Designing a nanobody against the clostridial protease Prp

The surface we are covering belongs to Prp, a ribosomal processing cysteine protease from Clostridia. It consists of a largely hydrophobic helical face, bordered by strands and by loops bearing aromatic and acidic side chains. Every structure and every effect on binding here is computed, with nothing measured.

The target sequence: MIKISIKKNANGAYRGFRVFGHAGFDDYGRDIVCASVSVLVINTINSIEHFTKDSFDLVSDEDQGLIELNFKNNLISDKTTLLLDSLVLGLQGIEENYENEYIKLILEEV

The starting nanobody: EVQLVESGGGLVQAGGSLRLSCVASGINIETAFMAWYRQPPGNERDWVATIYQRFSFRADSVKGRFTVSRDNAKNTLYLQMNSLEPEDTATYYCWDIFNGIWGQGTLVTVSS

The two are predicted to dock like this:
Amino acid sequence: MIKISIKKNANGAYRGFRVFGHAGFDDYGRDIVCASVSVLVINTINSIEHFTKDSFDLVSDEDQGLIELNFKNNLISDKTTLLLDSLVLGLQGIEENYENEYIKLILEEV
Amino acid sequence: EVQLVESGGGLVQAGGSLRLSCVASGINIETAFMAWYRQPPGNERDWVATIYQRFSFRADSVKGRFTVSRDNAKNTLYLQMNSLEPEDTATYYCWDIFNGIWGQGTLVTVSS
Repeated sequence: MIKISIKKNANGAYRGFRVFGHAGFDDYGRDIVCASVSVLVINTINSIEHFTKDSFDLVSDEDQGLIELNFKNNLISDKTTLLLDSLVLGLQGIEENYENEYIKLILEEV
Repeated sequence: EVQLVESGGGLVQAGGSLRLSCVASGINIETAFMAWYRQPPGNERDWVATIYQRFSFRADSVKGRFTVSRDNAKNTLYLQMNSLEPEDTATYYCWDIFNGIWGQGTLVTVSS
């Protein structure tokens, strides 16, 4: 199971996200789901870097299956907000079809 | 036509190292979602490692010992295997996740 925590502050502004787990790569039929989640997450990171000037820390761990992004500044651009709304939309669609066997989307207040 | 050709397998003593290669044609390794799997004798294929762009992931069984990488100029995927154990004996396959294409495999035998 891949756990995806979307971090928001008390005002509802995005602060980052954390992706954790290796679930689905062990099963040929399930590795496509894990790859699809990974592409959405990684494309969102690349898009923030390419299209915005928002600063963030990015941490990854190959063995834990961790990717974590945390914004450095209090204010993030409207472009970044749209990109993260788009990520959440895509992840909700995947989660809806697979009922928590492969993916769990969590909202986290920070 | 997509093709994947593994090489670099062989016989090695426990504690030794090998580097496997997977030469790709018909796809661009730089943007492909690639994995290594292995099939021990008489068993099912097991996931070993995955690489996509700047991120990679490894199975717990190879943690700290195996490293997946690629050379975009050669369109080649690599698996560096260190501190090999007899349990690592298997046929190793590279895998293109989205195209659903396997290589022919390369046999690794680790002796005591």

Numbering runs sequentially along each chain and follows no antibody scheme. The binder's CDR1 and CDR3 lie against target Ala35 and Val39, while its CDR2 reaches from target Ile42 and Asn46 across to Glu62 and Asp63. Each mutant is built from, and compared with, the best design so far, which we call the current lead.

Mutant 1. We change Phe33 to Trp in CDR1 and Arg58 to Asn in CDR2. What this does to predicted binding is weaken it greatly. In the lead, Phe33 rests against target Phe25, Ala35, Ser38 and Val39, and Arg58 forms salt bridges with target Glu62 and Asp63. The mutant cannot be placed reliably on the target. Added bulk or lost charge could be responsible, but we cannot separate them.

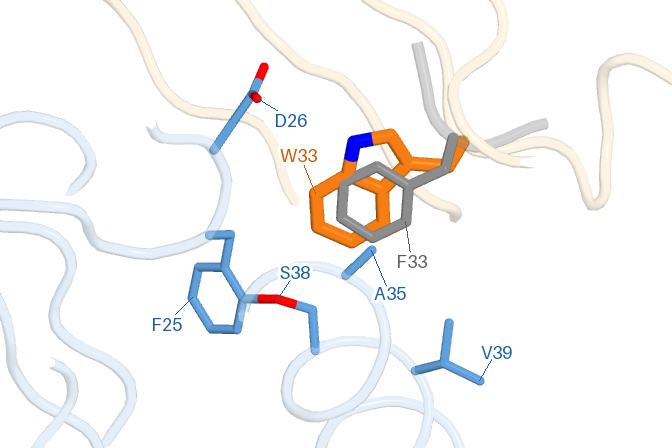
Phe33 to Trp, with the old side chain in gray, the new one in orange, and target Phe25, Ala35, Ser38 and Val39 in blue. These views use one predicted model apiece and draw its polar contacts as dashes; the text counts only contacts that most of the models share.

Mutant 2. Now we take Phe33 to Met. As far as binding the target goes, the change is predicted to be neutral. Methionine keeps target Phe25 and Ala35 but lets go of Ser38 and Val39. A flexible hydrophobic chain apparently fills enough of the space, and the starting design remains our lead.

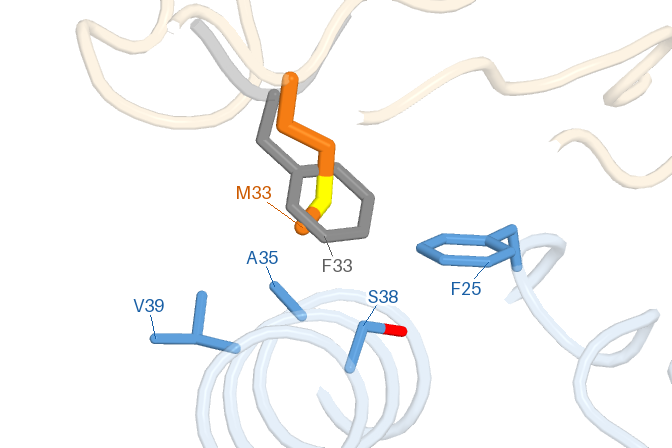
Phe33 to Met, beside target Phe25, Ala35, Ser38 and Val39.

Mutant 3. Changing Phe57 to Trp, in CDR2, renders the binder more potent in the prediction. The phenylalanine lies against target His22, Gly65 and Ile67, whereas the tryptophan meets Ser38 and Ile42 on the helix. Binder Tyr37 also gains packing against target Phe25. The larger ring plausibly covers the helical face better, and we carry Trp57 forward.

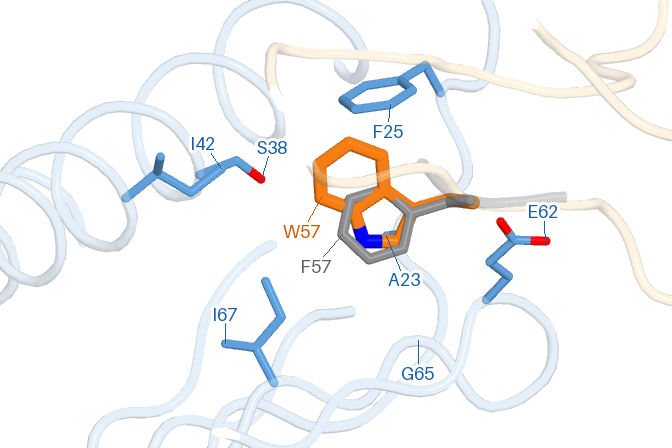
Phe57 to Trp, among target Phe25, Ser38, Ile42, Gly65 and Ile67.

Mutant 4. We try Phe33 to Met on the new lead. Against the target, this variant is predicted to perform on par with it. Of the phenylalanine's partners, methionine holds only target Ala35. Small gains elsewhere, such as binder Phe55 reaching target Ile45, may compensate. We keep Phe33.

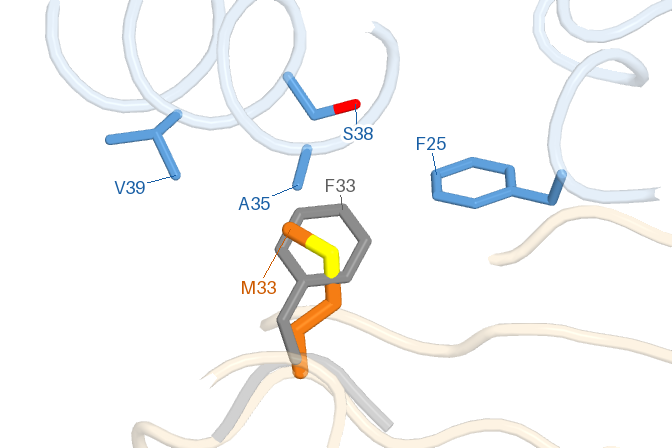
Phe33 to Met, with target Phe25, Ala35, Ser38 and Val39.

Mutant 5. Next is Arg58 to Tyr, and what it does to modelled binding is weaken it. Arginine pairs with target Glu62 and Asp63, and its backbone hydrogen-bonds to that of Glu62. Tyrosine merely leans on Glu62, and binder Ser56 loses its own hydrogen bond to that residue. A neutral ring seems a poor partner for this acidic loop.

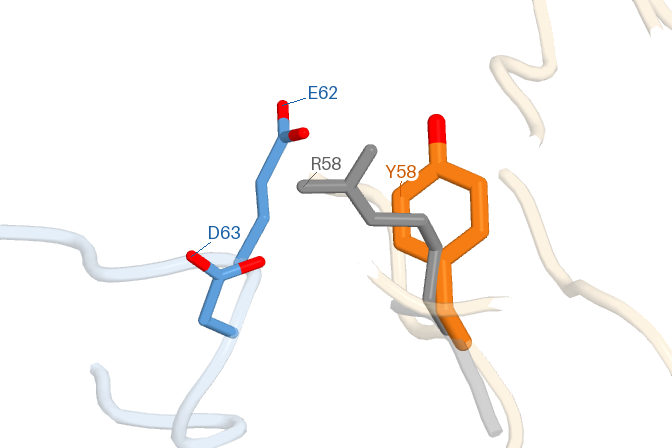
Arg58 to Tyr, facing target Glu62 and Asp63.

Mutant 6. For binding the target, Tyr52 to Met in CDR2 is predicted to be highly detrimental. Tyrosine covers target Val39 and Ile42. Methionine keeps Ile42 and finds Phe25 and Ser38, but leaves Val39, while binder Trp95 loses its hydrogen bond to target Asp31. The rigid ring may support the surrounding interface in a way a flexible chain cannot.

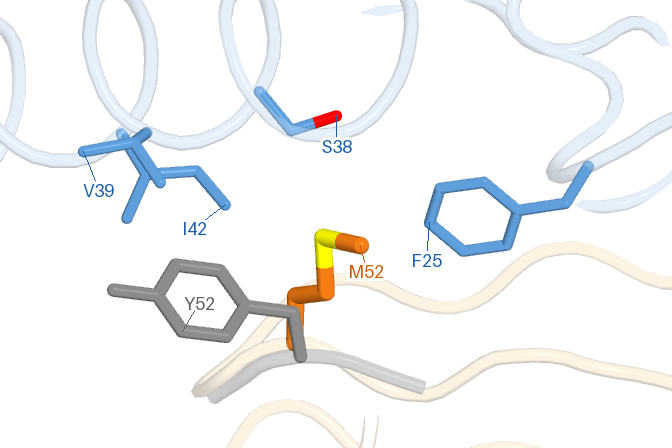
Tyr52 to Met, near target Phe25, Ser38, Val39 and Ile42.

Mutant 7. Arg58 to Gln leaves the binder far less potent, as computed. The salt bridges to target Glu62 and Asp63 disappear along with the backbone hydrogen bond, and glutamine only grazes Glu62. Polarity alone appears insufficient, which points to arginine's charge and reach.

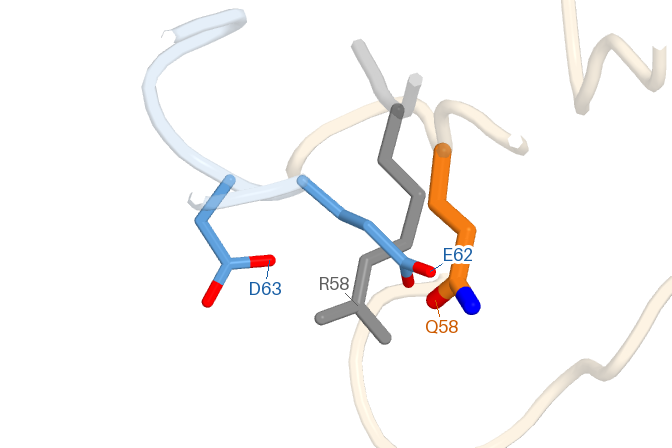
Arg58 to Gln, opposite target Glu62 and Asp63.

Mutant 8. In CDR3, the Phe98 to Gly variant is predicted to perform far worse than the current lead. Phenylalanine sits on target Ala35 and Val39, while glycine makes no lasting contact. Binder Ile97 also comes away from target Phe25, and Trp95 loses its bond to target Asp31. Removing the ring probably uncovers hydrophobic surface and loosens the loop.

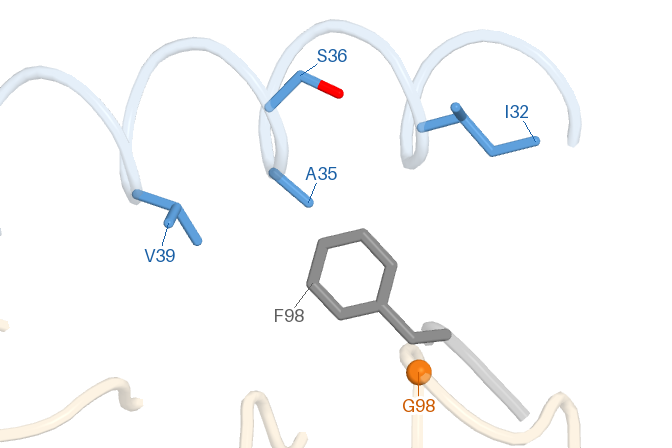
Phe98 to Gly, over target Ile32, Ala35, Ser36 and Val39.

Mutant 9. We combine Glu30 to Asp, in CDR1, with Arg58 to Tyr. What the pair does to expected binding is weaken it. Neither acid at position 30 engages the target consistently, and Tyr58 again gives up the salt bridges to target Glu62 and Asp63. Since Tyr58 alone gives a similar setback on this lead, it is the likely cause.

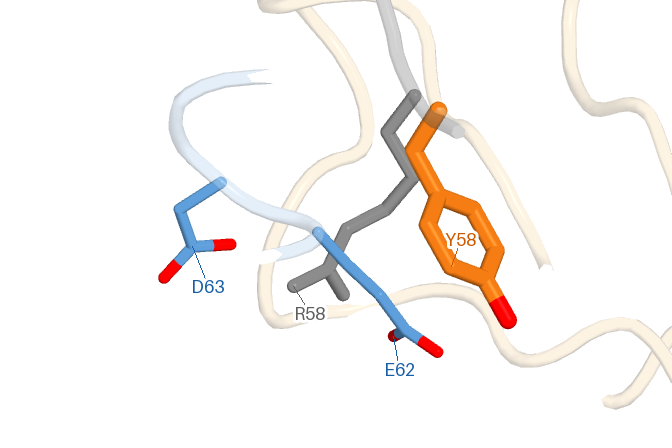
Arg58 to Tyr, alongside target Glu62 and Asp63.

Mutant 10. Within CDR2 we change Gln53 to Asp and Ser56 to Thr. As far as predicted binding goes, the combination is beneficial. Aspartate preserves the hydrogen bond to target Asn46 and adds packing on Ile42. Threonine keeps the hydrogen bond to target Glu62, though it no longer packs there. In the binder's framework, Tyr37 and Trp102 gain contact with target Tyr28, and Trp47 with target Asp26. The binder may be settling a little differently, but we cannot credit either change alone. Both join Trp57 in the current lead.

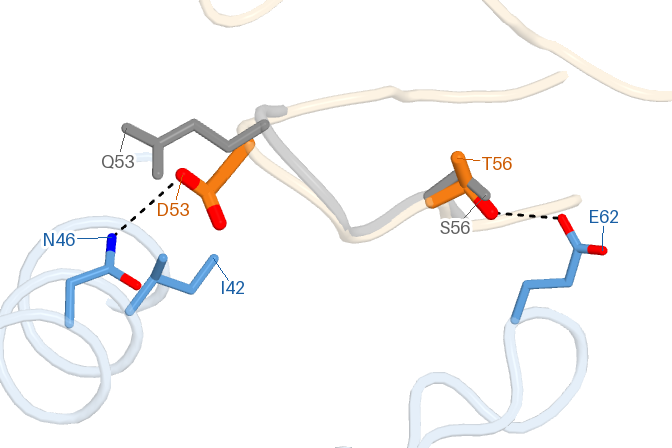
Gln53 to Asp and Ser56 to Thr, with target Ile42, Asn46 and Glu62.

Mutant 11. Phe33 to Leu renders the binder less potent in the model. Leucine keeps target Ala35 but loses Phe25, Ser38 and Val39, and binder Ile97 and Phe98 both slip off target Ala35. Methionine is tolerated on the previous lead with equally sparse contact, so lost contacts at position 33 do not fully explain this. Leucine's branched shape may simply fit less well.

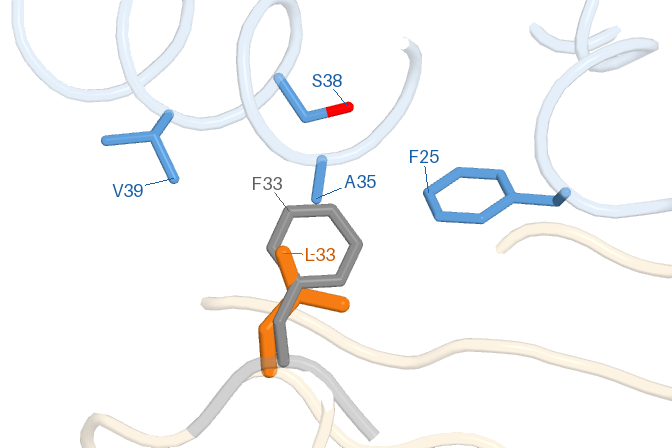
Phe33 to Leu, beside target Phe25, Ala35, Ser38 and Val39.

Mutant 12. Against the target, the CDR2 variant Phe55 to Leu is predicted to fare much worse than the current lead. Phenylalanine spans from target Ile42 on the helix to Leu58, Ser60 and Ile67 on the strands. Leucine reaches only Ile42 and Ile67, and binder Arg58 loses its backbone bond to target Glu62. This groove seems to need the full ring.

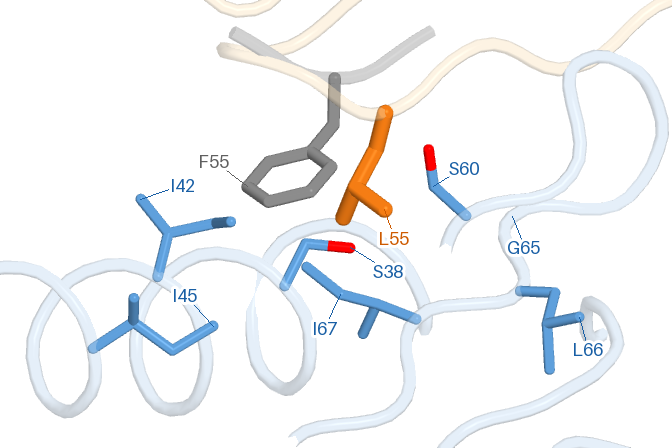
Phe55 to Leu, among target Ile42, Ile45, Ser60 and Ile67.

Mutant 13. We pair Phe33 to Tyr with Thr50 to Ala in CDR2. What this does to computed binding is weaken it. Tyrosine retains the phenylalanine's contacts and adds a hydrogen bond to target Ser38, while alanine loses threonine's contact with target Phe25. Either that gap or the cost of burying a hydroxyl could outweigh the new bond.

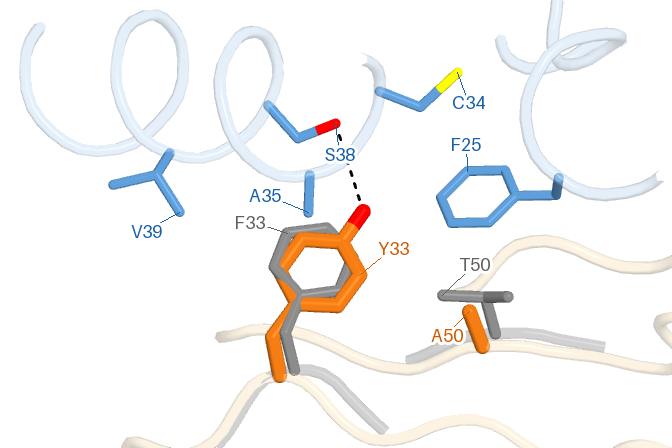
Phe33 to Tyr and Thr50 to Ala, around target Phe25, Ala35, Ser38 and Val39.

Mutant 14. Here Phe33 to Tyr comes with Tyr52 to Arg. For binding the target, these changes are predicted to be severely detrimental. Tyr33 bonds to target Ser38 but loses Phe25 and Val39. Arg52 keeps target Ile42 and also leaves Val39, and binder Ile97 sheds much of its packing. A charge probably suits this hydrophobic patch badly, although neither change is tested alone.

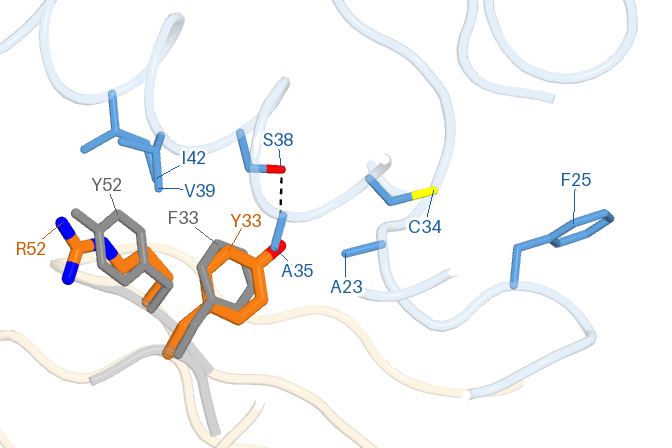
Phe33 to Tyr and Tyr52 to Arg, near target Phe25, Ser38, Val39 and Ile42.

Mutant 15. On the current lead, Arg58 to Tyr makes the binder much less potent by prediction. The salt bridges and backbone bond go, and tyrosine just brushes target His22 and Glu62. Binder Trp57 also loses target Phe25 and Ser38, suggesting that the arginine helps hold its neighbor in place.

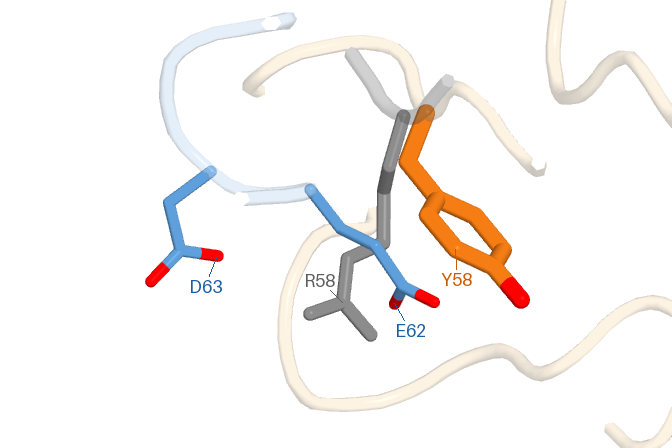
Arg58 to Tyr, next to target Glu62 and Asp63.

Mutant 16. The variant with Phe33 to Met and Arg58 to Tyr is expected to perform far worse than the current lead. Met33 retains only target Ala35, and Tyr58 rests on target Glu62 without the salt bridges. Tyr58 alone causes a comparable drop, so it probably accounts for this one.

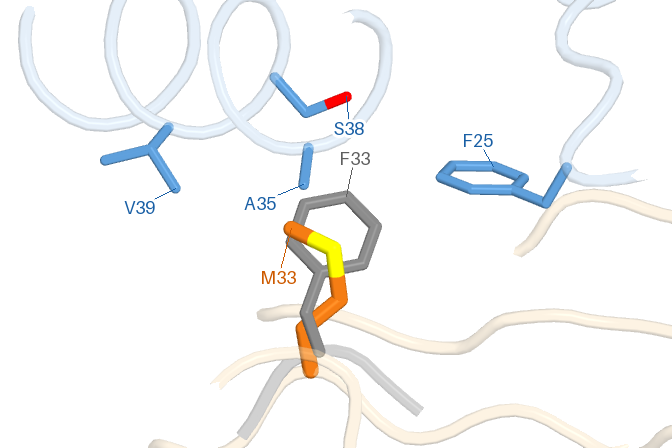
Phe33 to Met, against target Phe25, Ala35, Ser38 and Val39.

Our best design is therefore mutant 10, carrying Gln53 to Asp, Ser56 to Thr and Phe57 to Trp. It is predicted to bind far better than the start, with a confidently modelled interface.

Its sequence: EVQLVESGGGLVQAGGSLRLSCVASGINIETAFMAWYRQPPGNERDWVATIYDRFTWRADSVKGRFTVSRDNAKNTLYLQMNSLEPEDTATYYCWDIFNGIWGQGTLVTVSS

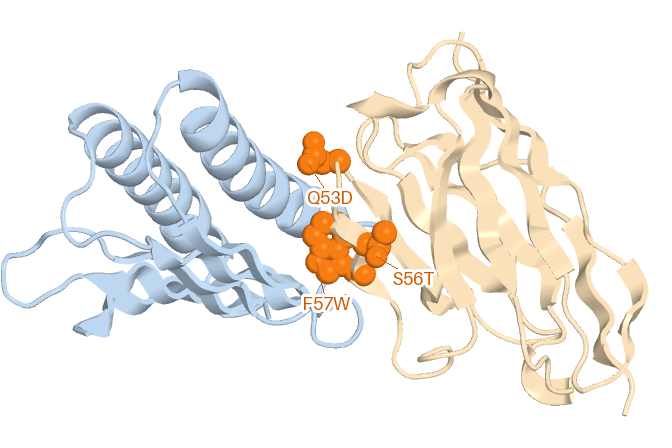
The final complex, with the target in pale blue, the binder in pale orange, and the changed side chains as orange spheres.

So what does this target want? The predictions favor aromatic cover for its hydrophobic surface: binder Phe33, Tyr52 and Phe98 around target Val39, Phe55 between helix and strands, and Trp57 against target Phe25 and Ser38. Methionine is tolerated at position 33, without gain. At the polar edge, they favor binder Arg58 facing target Glu62 and Asp63, and Asp53 together with Thr56, bonding to target Asn46 and Glu62 respectively. Binder Arg54 pairs with target Glu49, though it is never varied. The predictions argue against neutral replacements for Arg58, against leucine at 33, and against giving up the rings at 52, 55 or 98.